Sequence variants of a minibinder against a bacterial response regulator

Target, a bacterial response regulator: MAISVLLVDDEENFVETLAKRLTLRRFDIITATRADQAFAALNENPIDVVLLDVRMPDLDGIEATRTIKNAHPLVEVILLTGHASIETSLEGMEMGAFDYLLKPVNIDELVYKIEDAHRKKELQEEKIRRLAEKTDDAGGEE

Starting binder, 66 residues: MKKLTEKDAFYIYSAFVSSARKIMEAIGGEYPIDLSNSEAGKRLHEAFLSALRAMKDLLKSILKNQ

A model of the two together, with the target as the first chain:
Amino acid sequence: MAISVLLVDDEENFVETLAKRLTLRRFDIITATRADQAFAALNENPIDVVLLDVRMPDLDGIEATRTIKNAHPLVEVILLTGHASIETSLEGMEMGAFDYLLKPVNIDELVYKIEDAHRKKELQEEKIRRLAEKTDDAGGEE
Amino acid sequence: MKKLTEKDAFYIYSAFVSSARKIMEAIGGEYPIDLSNSEAGKRLHEAFLSALRAMKDLLKSILKNQ
Repeated sequence: MAISVLLVDDEENFVETLAKRLTLRRFDIITATRADQAFAALNENPIDVVLLDVRMPDLDGIEATRTIKNAHPLVEVILLTGHASIETSLEGMEMGAFDYLLKPVNIDELVYKIEDAHRKKELQEEKIRRLAEKTDDAGGEE
Repeated sequence: MKKLTEKDAFYIYSAFVSSARKIMEAIGGEYPIDLSNSEAGKRLHEAFLSALRAMKDLLKSILKNQ
């Protein structure tokens, strides 16, 4: 199954170009150039990974990460930053981001991080399933 | 010690974050960590963030003092 990715960035040319490149790598891409579009897409679609610009005119990507993780705990957020700042990167991680990348993005590195984020989601889903099975087994033994 | 650029430090930090996350996932074991109510999960998350803060402080110190 294809990994479903939401790409959020206000720069329309960047969004169009990156979405085309990711589609060639067989991801299912949804794009948003505004905050309201991004949140609507998250509520209306099964999204695995969000690629989120740190600074948009209508959205602080660091704060948005916390909002997304609170509302969609299994969705993973990868921040895209235009500035090589360890402090900003730490702030994103403190809000629950999976990882971050510096723009302009290296497509191969981005693909690896998306795949890593999706593997984390799959692992968490498997752990949840195994916990449910162990609880059922323990209850049956009583 | 080899002189670091800020961009080098940024990529070193990125690698550290990825490794720390994988270590935390391995420590979480067979069960998902309940981030809202589990003391073990809460402590693991706090340890992860503490490690990230410590690495930031180290890299910033090296950049400043080299």

The site combined a largely nonpolar patch of the target (Ile86, Leu90, Met93, Phe98, Tyr100 and Leu102) with acidic neighbours (Glu87, Glu94 and Asp99) and a helix bearing Lys120 and Lys127. The binder laid two helices across the patch, while the end of its first helix and the following loop reached those lysines. All structures were computed, and every effect reported here reflects a prediction about the modelled interface rather than a measurement.

1. Mutant E25D; predicted target binding was greatly diminished. In the starting design, Glu25 on the binder's first helix packed against target Lys120, whereas the Asp25 mutant could not be placed reliably on the target. Aspartate keeps the charge but is a methylene shorter, so lost reach or its lower helix propensity may have been responsible. The starting design remained the current lead.

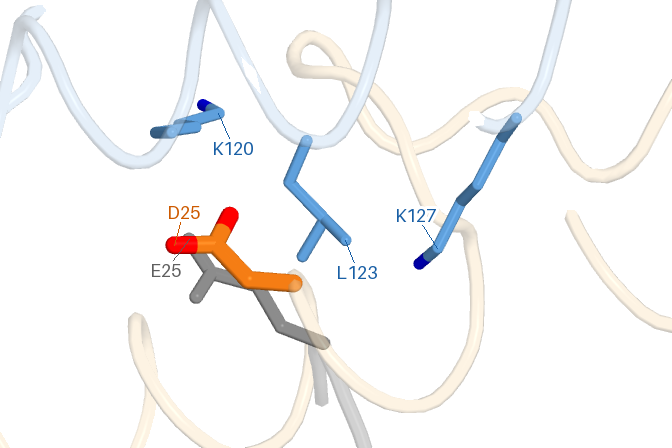
E25D, overlaid on the earlier pose near target Lys120, Leu123 and Lys127, with the old side chain gray, the new one orange and target residues blue. Throughout, dashed lines are the polar contacts of just the one model drawn; the text follows the consensus of the predictions, so the two can differ.

2. The modelled interaction made by the Y13V/S18R mutant lost much of its strength against the current lead. On the binder's first helix, Tyr13 had rested on target Ile86 and Ser18 had hydrogen-bonded to target Asp99. The mutant gave no dependable complex. Valine may have covered too little surface, or arginine crowded the interface, but the edits were not separated.

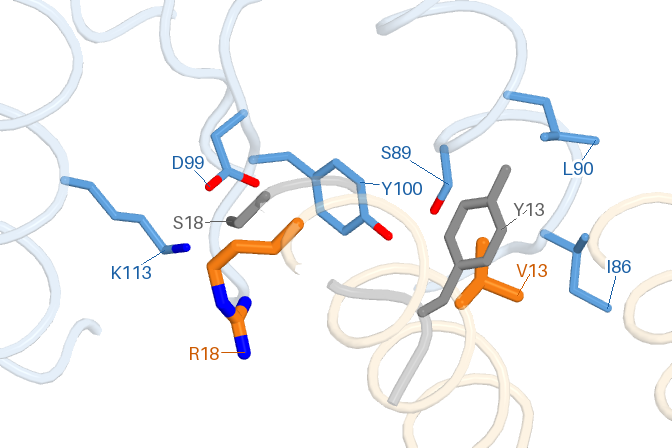
Y13V and S18R with target Ile86, Ser89, Leu90, Asp99, Tyr100 and Lys113.

3. Predicted binding with L59K worsened sharply. Leu59, on the binder's second helix, had made a hydrophobic contact with target Ile86, and with lysine the binding mode became uncertain. A charged amine was probably a poor partner for this nonpolar side chain.

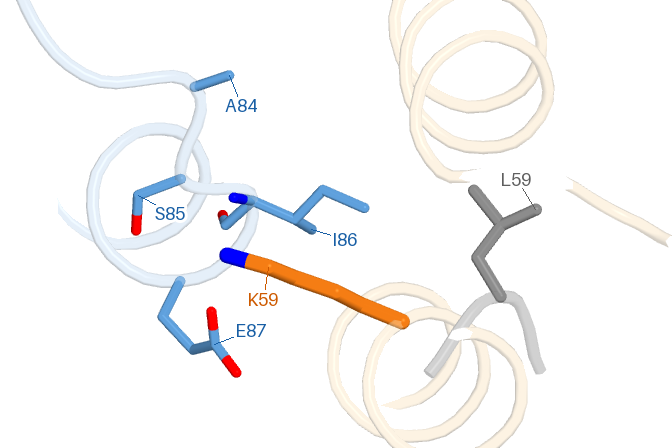
L59K, overlaid on the earlier pose beside target Ala84, Ser85, Ile86 and Glu87.

4. There was reason to expect that F10G with K60H made binding to the target weaker. Binder Phe10 had nestled among target Ala84, Ser85, Tyr100 and Leu102, and binder Lys60 had formed a salt bridge with target Glu87. Both replacements only grazed the target. New packing of binder Tyr13 on target Tyr100 and binder Lys56 on target Glu87 apparently could not offset the combined loss of the ring and the ion pair.

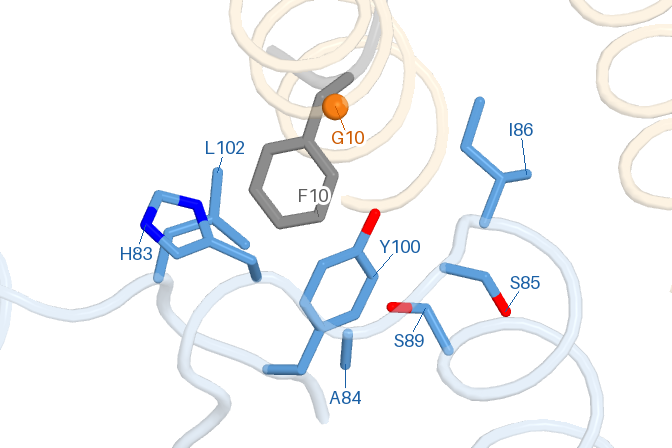
F10G with target residues including Ala84, Ser85, Ile86, Tyr100 and Leu102.

5. With G29A and K56E applied, predicted binding to the target was severely reduced. The backbone of binder Gly29, ending the first helix, had hydrogen-bonded to target Lys127, and binder Lys56, on the second, had lain across target Ile86 and Leu90. No trustworthy arrangement emerged for the mutant. Repulsion between the new glutamate and target Glu87 was plausible, though the alanine could also have contributed.

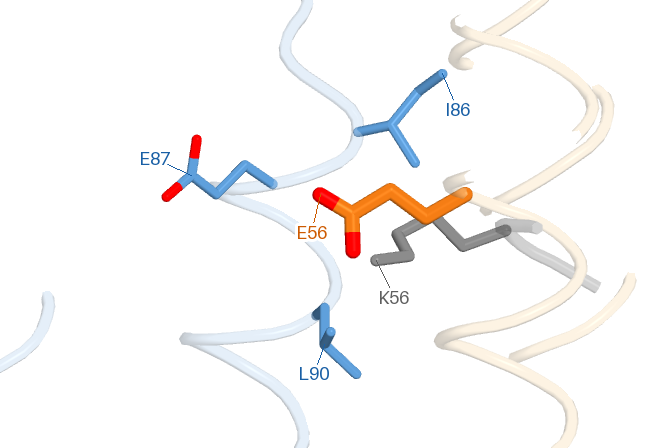
K56E with target Ile86, Glu87 and Leu90.

6. For the binder in complex with the target, R21N was predicted to be a strongly affinity-reducing change. Binder Arg21, on the first helix, had packed against target Phe98, hydrogen-bonded to its backbone and paired with target Asp99. Asparagine is short and neutral and probably could not fill these roles together; the mutant's placement was unresolved.

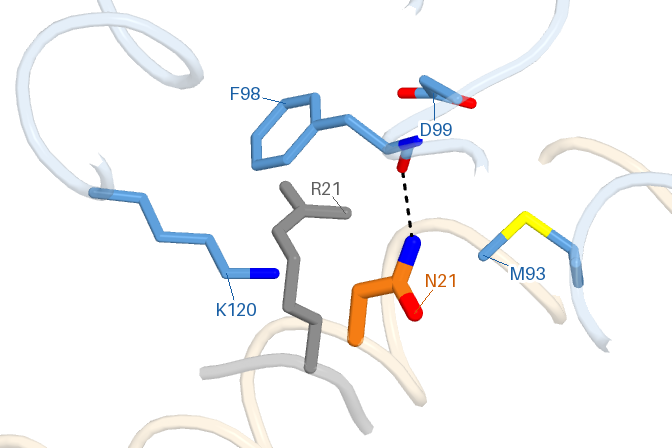
R21N with target Met93, Phe98, Asp99 and Lys120.

7. Mutant V17E; computed target binding was greatly diminished. Binder Val17 had sat against target Met93 in the middle of the nonpolar patch, and the mutant had no well-defined position on the target. The likely cost was burying a carboxylate there, with target Asp99 nearby.

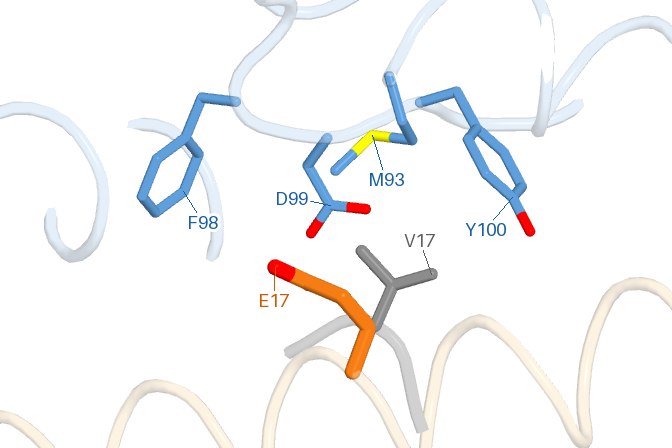
V17E with target Met93, Phe98, Asp99 and Tyr100.

8. The modelled interaction made by the K7L/P32L mutant gained strength over the current lead. Early in the binder's first helix, Lys7 had brushed target Leu102, and Leu7 made similarly faint contact with target Ala84 and Leu102. In the binder's loop, Pro32 had packed against target Lys127 and Ile128, whereas Leu32 only skimmed that lysine. These contacts did not explain the gain, and neither edit could be credited alone. Both were carried forward.

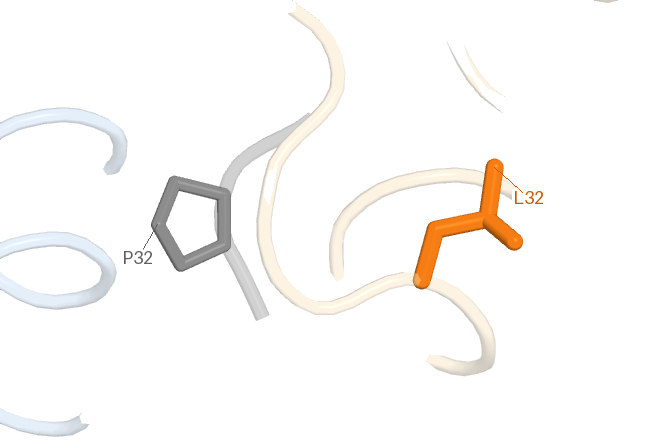
P32L, with the old binder overlaid on the new pose and no target residue near enough to draw.

9. Predicted binding with G29N improved. In the current lead, binder Gly29 scarcely reached target Lys127. Asn29 hydrogen-bonded to that lysine and packed against target Leu123, suggesting that an amide side chain bridged a gap at the end of the binder's first helix. In this model, binder Leu32 also lay against target Lys127, Arg130 and Leu131. The mutant became the current lead.

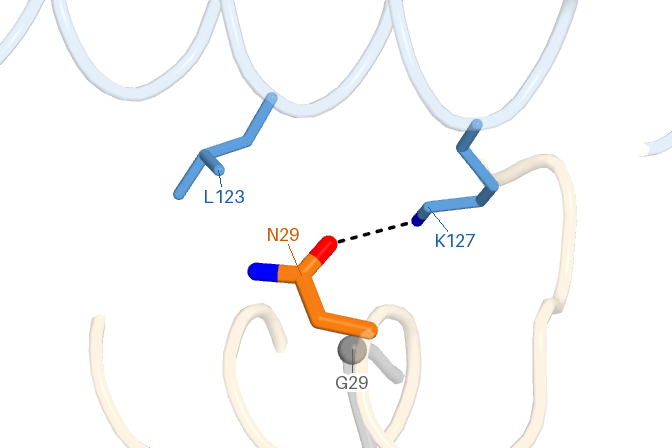
G29N with target Leu123 and Lys127.

10. There was reason to expect that K22R left binding about as strong as before. Lys22, on the binder's first helix, had a salt bridge to target Asp116 and a hydrogen bond to target Tyr112. Arg22 kept the bridge, lost the hydrogen bond and approached the like charge of target Arg119, while binder Ser18 gained a hydrogen bond to target Asp99. These changes may have balanced out, and the edit was not retained.

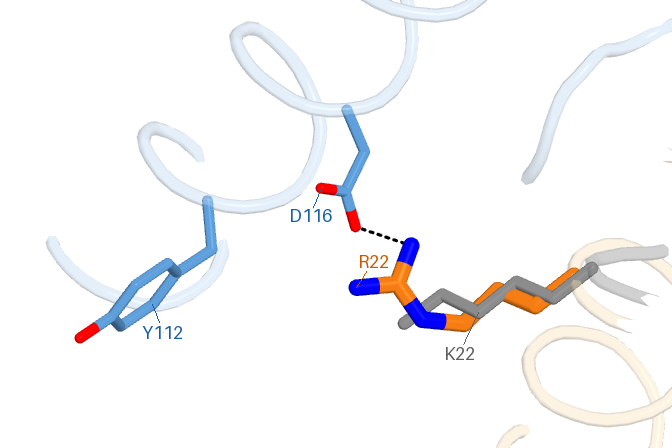
K22R with target Tyr112 and Asp116.

11. With S36I applied, binding to the target was predicted to be much reduced. Ser36, in the binder's loop, had only marginal contact with target Gln124, yet the mutant yielded no reliable complex. So slight a contact did not account for the loss. A bulky, branched side chain may instead have disturbed the shape of the loop.

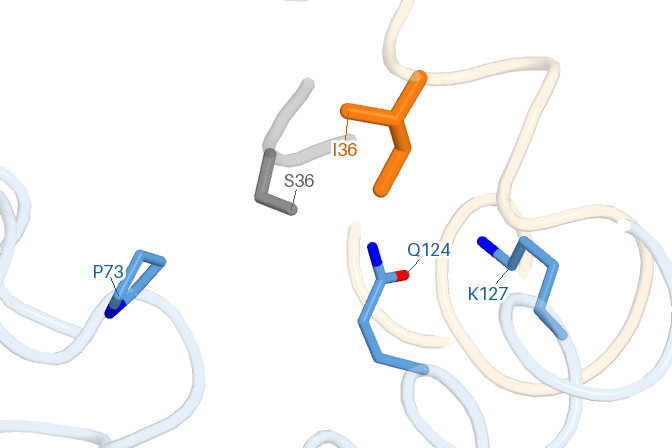
S36I, overlaid on the earlier pose near target Pro73, Gln124 and Lys127.

12. In the modelled complex, L32D was a roughly affinity-neutral change. Binder Leu32 had packed along target Lys127, Arg130 and Leu131, whereas Asp32 formed a salt bridge with that arginine. Binder Asn29 lost its packing on target Leu123. This basic stretch of the target seemed to accept charge pairing in exchange for nonpolar contact. The current lead kept Leu32.

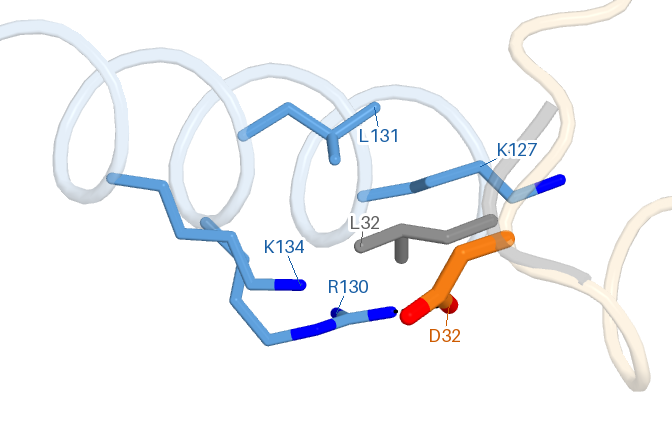
L32D with target Lys127, Arg130, Leu131 and Lys134.

13. Mutant K22R/L32D; predicted target binding was essentially preserved. Binder Arg22 kept the lysine's links to target Tyr112 and Asp116 and added packing on the tyrosine. Binder Asp32 traded the leucine's packing for salt bridges to target Arg130 and Lys134. Binder Ser18 gained hydrogen bonds to target Asp99 and Lys113, while binder Asn29 no longer packed against target Leu123. The added polar contacts brought no clear benefit, perhaps because they compete with water, and neither edit was kept.

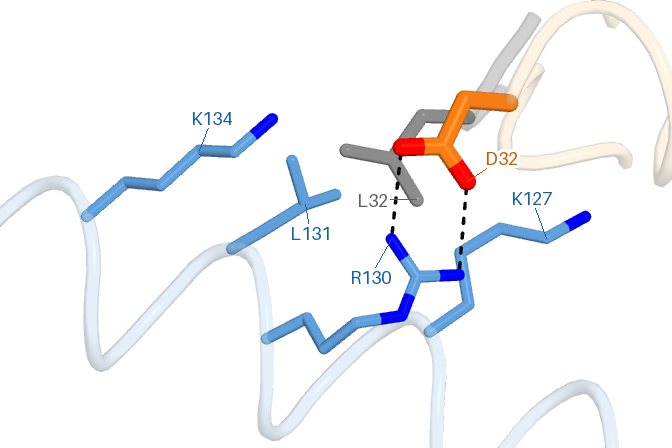
L32D in the double mutant, with target Lys127, Arg130, Leu131 and Lys134.

14. The computed interaction made by the Y13F/E39P mutant kept approximately the strength of the current lead. Binder Phe13 retained the tyrosine's contact with target Ile86 and extended it to target Ser89 and Leu90, suggesting that the hydroxyl was dispensable. Position 39, on the binder's second helix, made no persistent target contact as glutamate or proline. Binder Asn29 lost its packing on target Leu123. The current lead was unchanged.

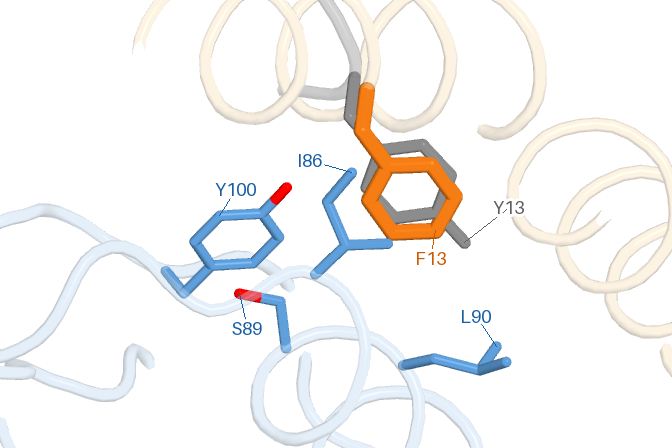
Y13F with target Ile86, Ser89, Leu90 and Tyr100.

15. Predicted binding with N29S and L35K worsened. Binder Asn29 had engaged target Leu123 and Lys127, and binder Leu35, in the loop, had lightly touched target Lys120, Gln124 and Lys127. Neither replacement held a stable contact, and the hydrogen bonds from the binder's Ile33 backbone to target Lys127 and from binder Asp34 to target Gln124 disappeared. Serine may have been too short, or the added lysine repelled by this basic surface.

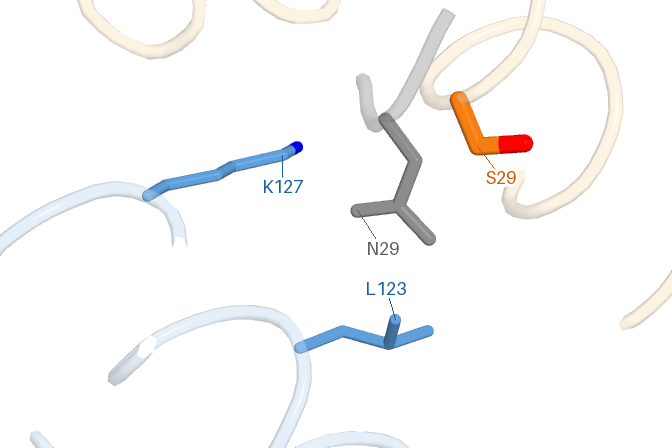
N29S with target Leu123 and Lys127.

16. There was reason to expect that F10Q with D34Y made binding far weaker. Binder Gln10 replaced the broad packing of phenylalanine with a hydrogen bond to the backbone of target Ala84. In the binder's loop, Tyr34 lost the aspartate's hydrogen bond to target Gln124 and found no lasting partner. Binder Asn29 lost its bond to target Lys127, although binder Tyr11 gained packing on target Leu102. Both ends of the interface changed, so either edit could have been responsible.

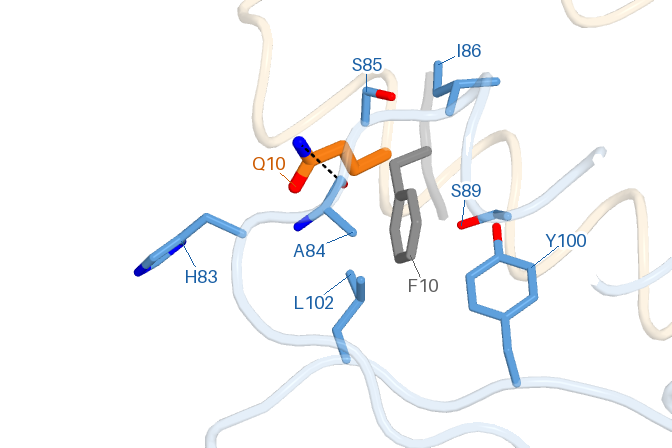
F10Q with target residues including His83, Ala84, Ser85, Tyr100 and Leu102.

17. With F10Q and L59Y applied, expected binding to the target was greatly reduced. Binder Phe10 had covered target Ala84, Ser85, Tyr100 and Leu102, and binder Leu59 had met target Ile86. The mutant's orientation was too uncertain to assign contacts. A polar amide may have suited the first site poorly, or tyrosine been too large for the second.

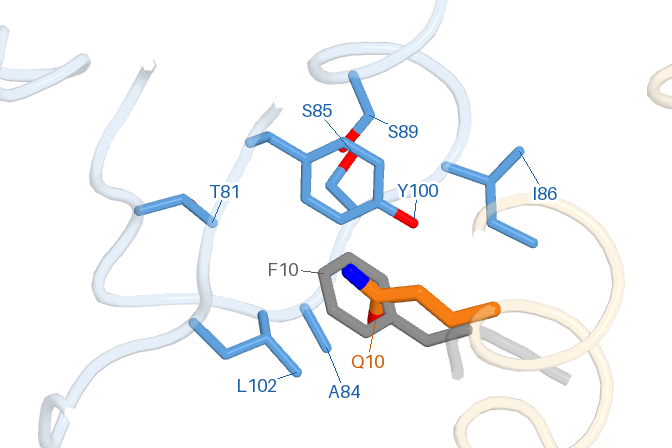
F10Q with target residues including Thr81, Ala84, Ile86, Tyr100 and Leu102.

18. For the binder in complex with the target, E25K/F48Y was computed to be a strongly affinity-reducing change. Binder Glu25 had leaned on target Lys120, and binder Phe48, on the second helix, on target Met93. Lys25 instead paired with target Glu94, and Tyr48 met target Leu90. Binder Lys22 lost its salt bridge to target Asp116, and binder Asn29 its contacts with target Leu123 and Lys127. The new partners suggested that the binder had shifted, through the charge reversal, the added hydroxyl or both.

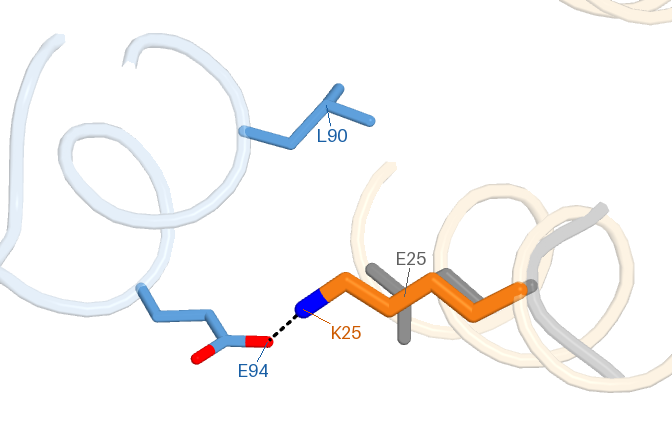
E25K, with the old binder overlaid on the new pose beside target Leu90 and Glu94.

19. Mutant D34Y; predicted target binding was greatly diminished. Binder Asp34 had hydrogen-bonded to target Gln124, and with tyrosine no convincing complex was obtained. A small acidic residue probably helped to seat the loop against the basic target helix. This edit alone could therefore have explained the loss in mutant 16, leaving the separate effect of F10Q unknown.

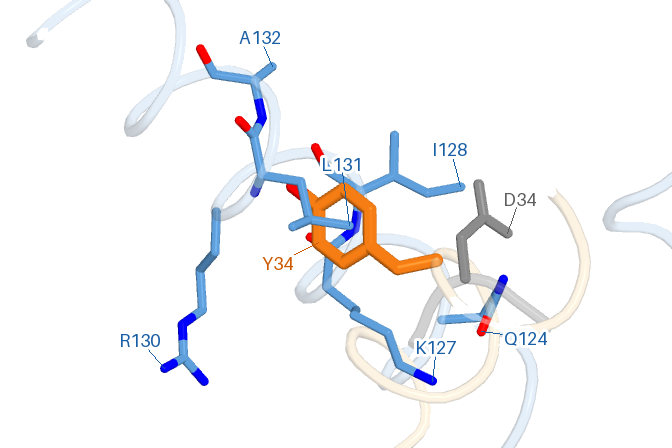
D34Y, overlaid on the earlier pose near target Gln124, Lys127, Ile128 and Leu131.

The best design overall was mutant 9, which carried K7L, G29N and P32L. It was predicted to bind far better than the starting design, and its interface was modelled with confidence.

Final binder: MKKLTELDAFYIYSAFVSSARKIMEAIGNEYLIDLSNSEAGKRLHEAFLSALRAMKDLLKSILKNQ

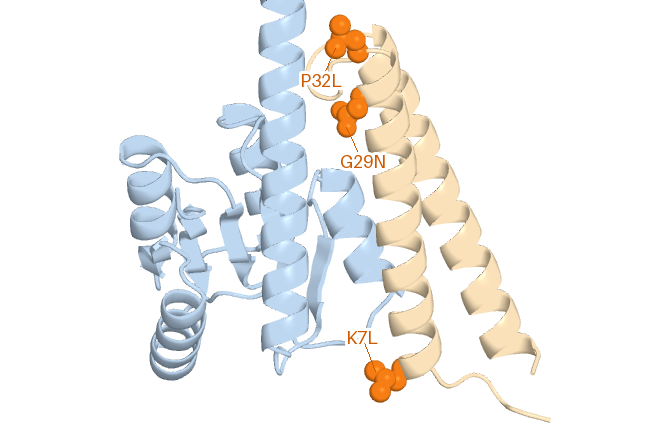
The whole final complex, with the target pale blue, the binder pale orange and side chains that differ from the start as orange spheres.

Taken together, the predictions favored a binder that covered the target's nonpolar patch with hydrophobic side chains. On the binder's first helix, these were Phe10 against target Tyr100 and Leu102, tyrosine or phenylalanine at position 13 against target Ile86, and Val17 against target Met93 and Tyr100. On the second, Phe48, Leu52, Lys56 and Leu59 lined the ridge formed by target Ile86, Leu90 and Met93. Long basic side chains met the surrounding acids, with binder Arg21 at target Asp99, lysine or arginine at binder position 22 at target Asp116, and binder Arg53, which was never varied, at target Glu94.

Along the target's basic helix, the predictions favored binder Glu25 beside target Lys120, binder Asn29 at target Leu123 and Lys127, and binder Asp34 at target Gln124. The leucines at binder positions 7 and 32 helped as a pair, although aspartate served about as well at 32. Single edits argued against glutamate at binder position 17, lysine at 59, shorter side chains at 21 or 25, and bulky residues at loop positions 34 or 36. Removing the aromatic ring at binder position 10 or 13 and reversing the charge at 25 or 56 were also disfavored in the predictions, but were tested only alongside other edits.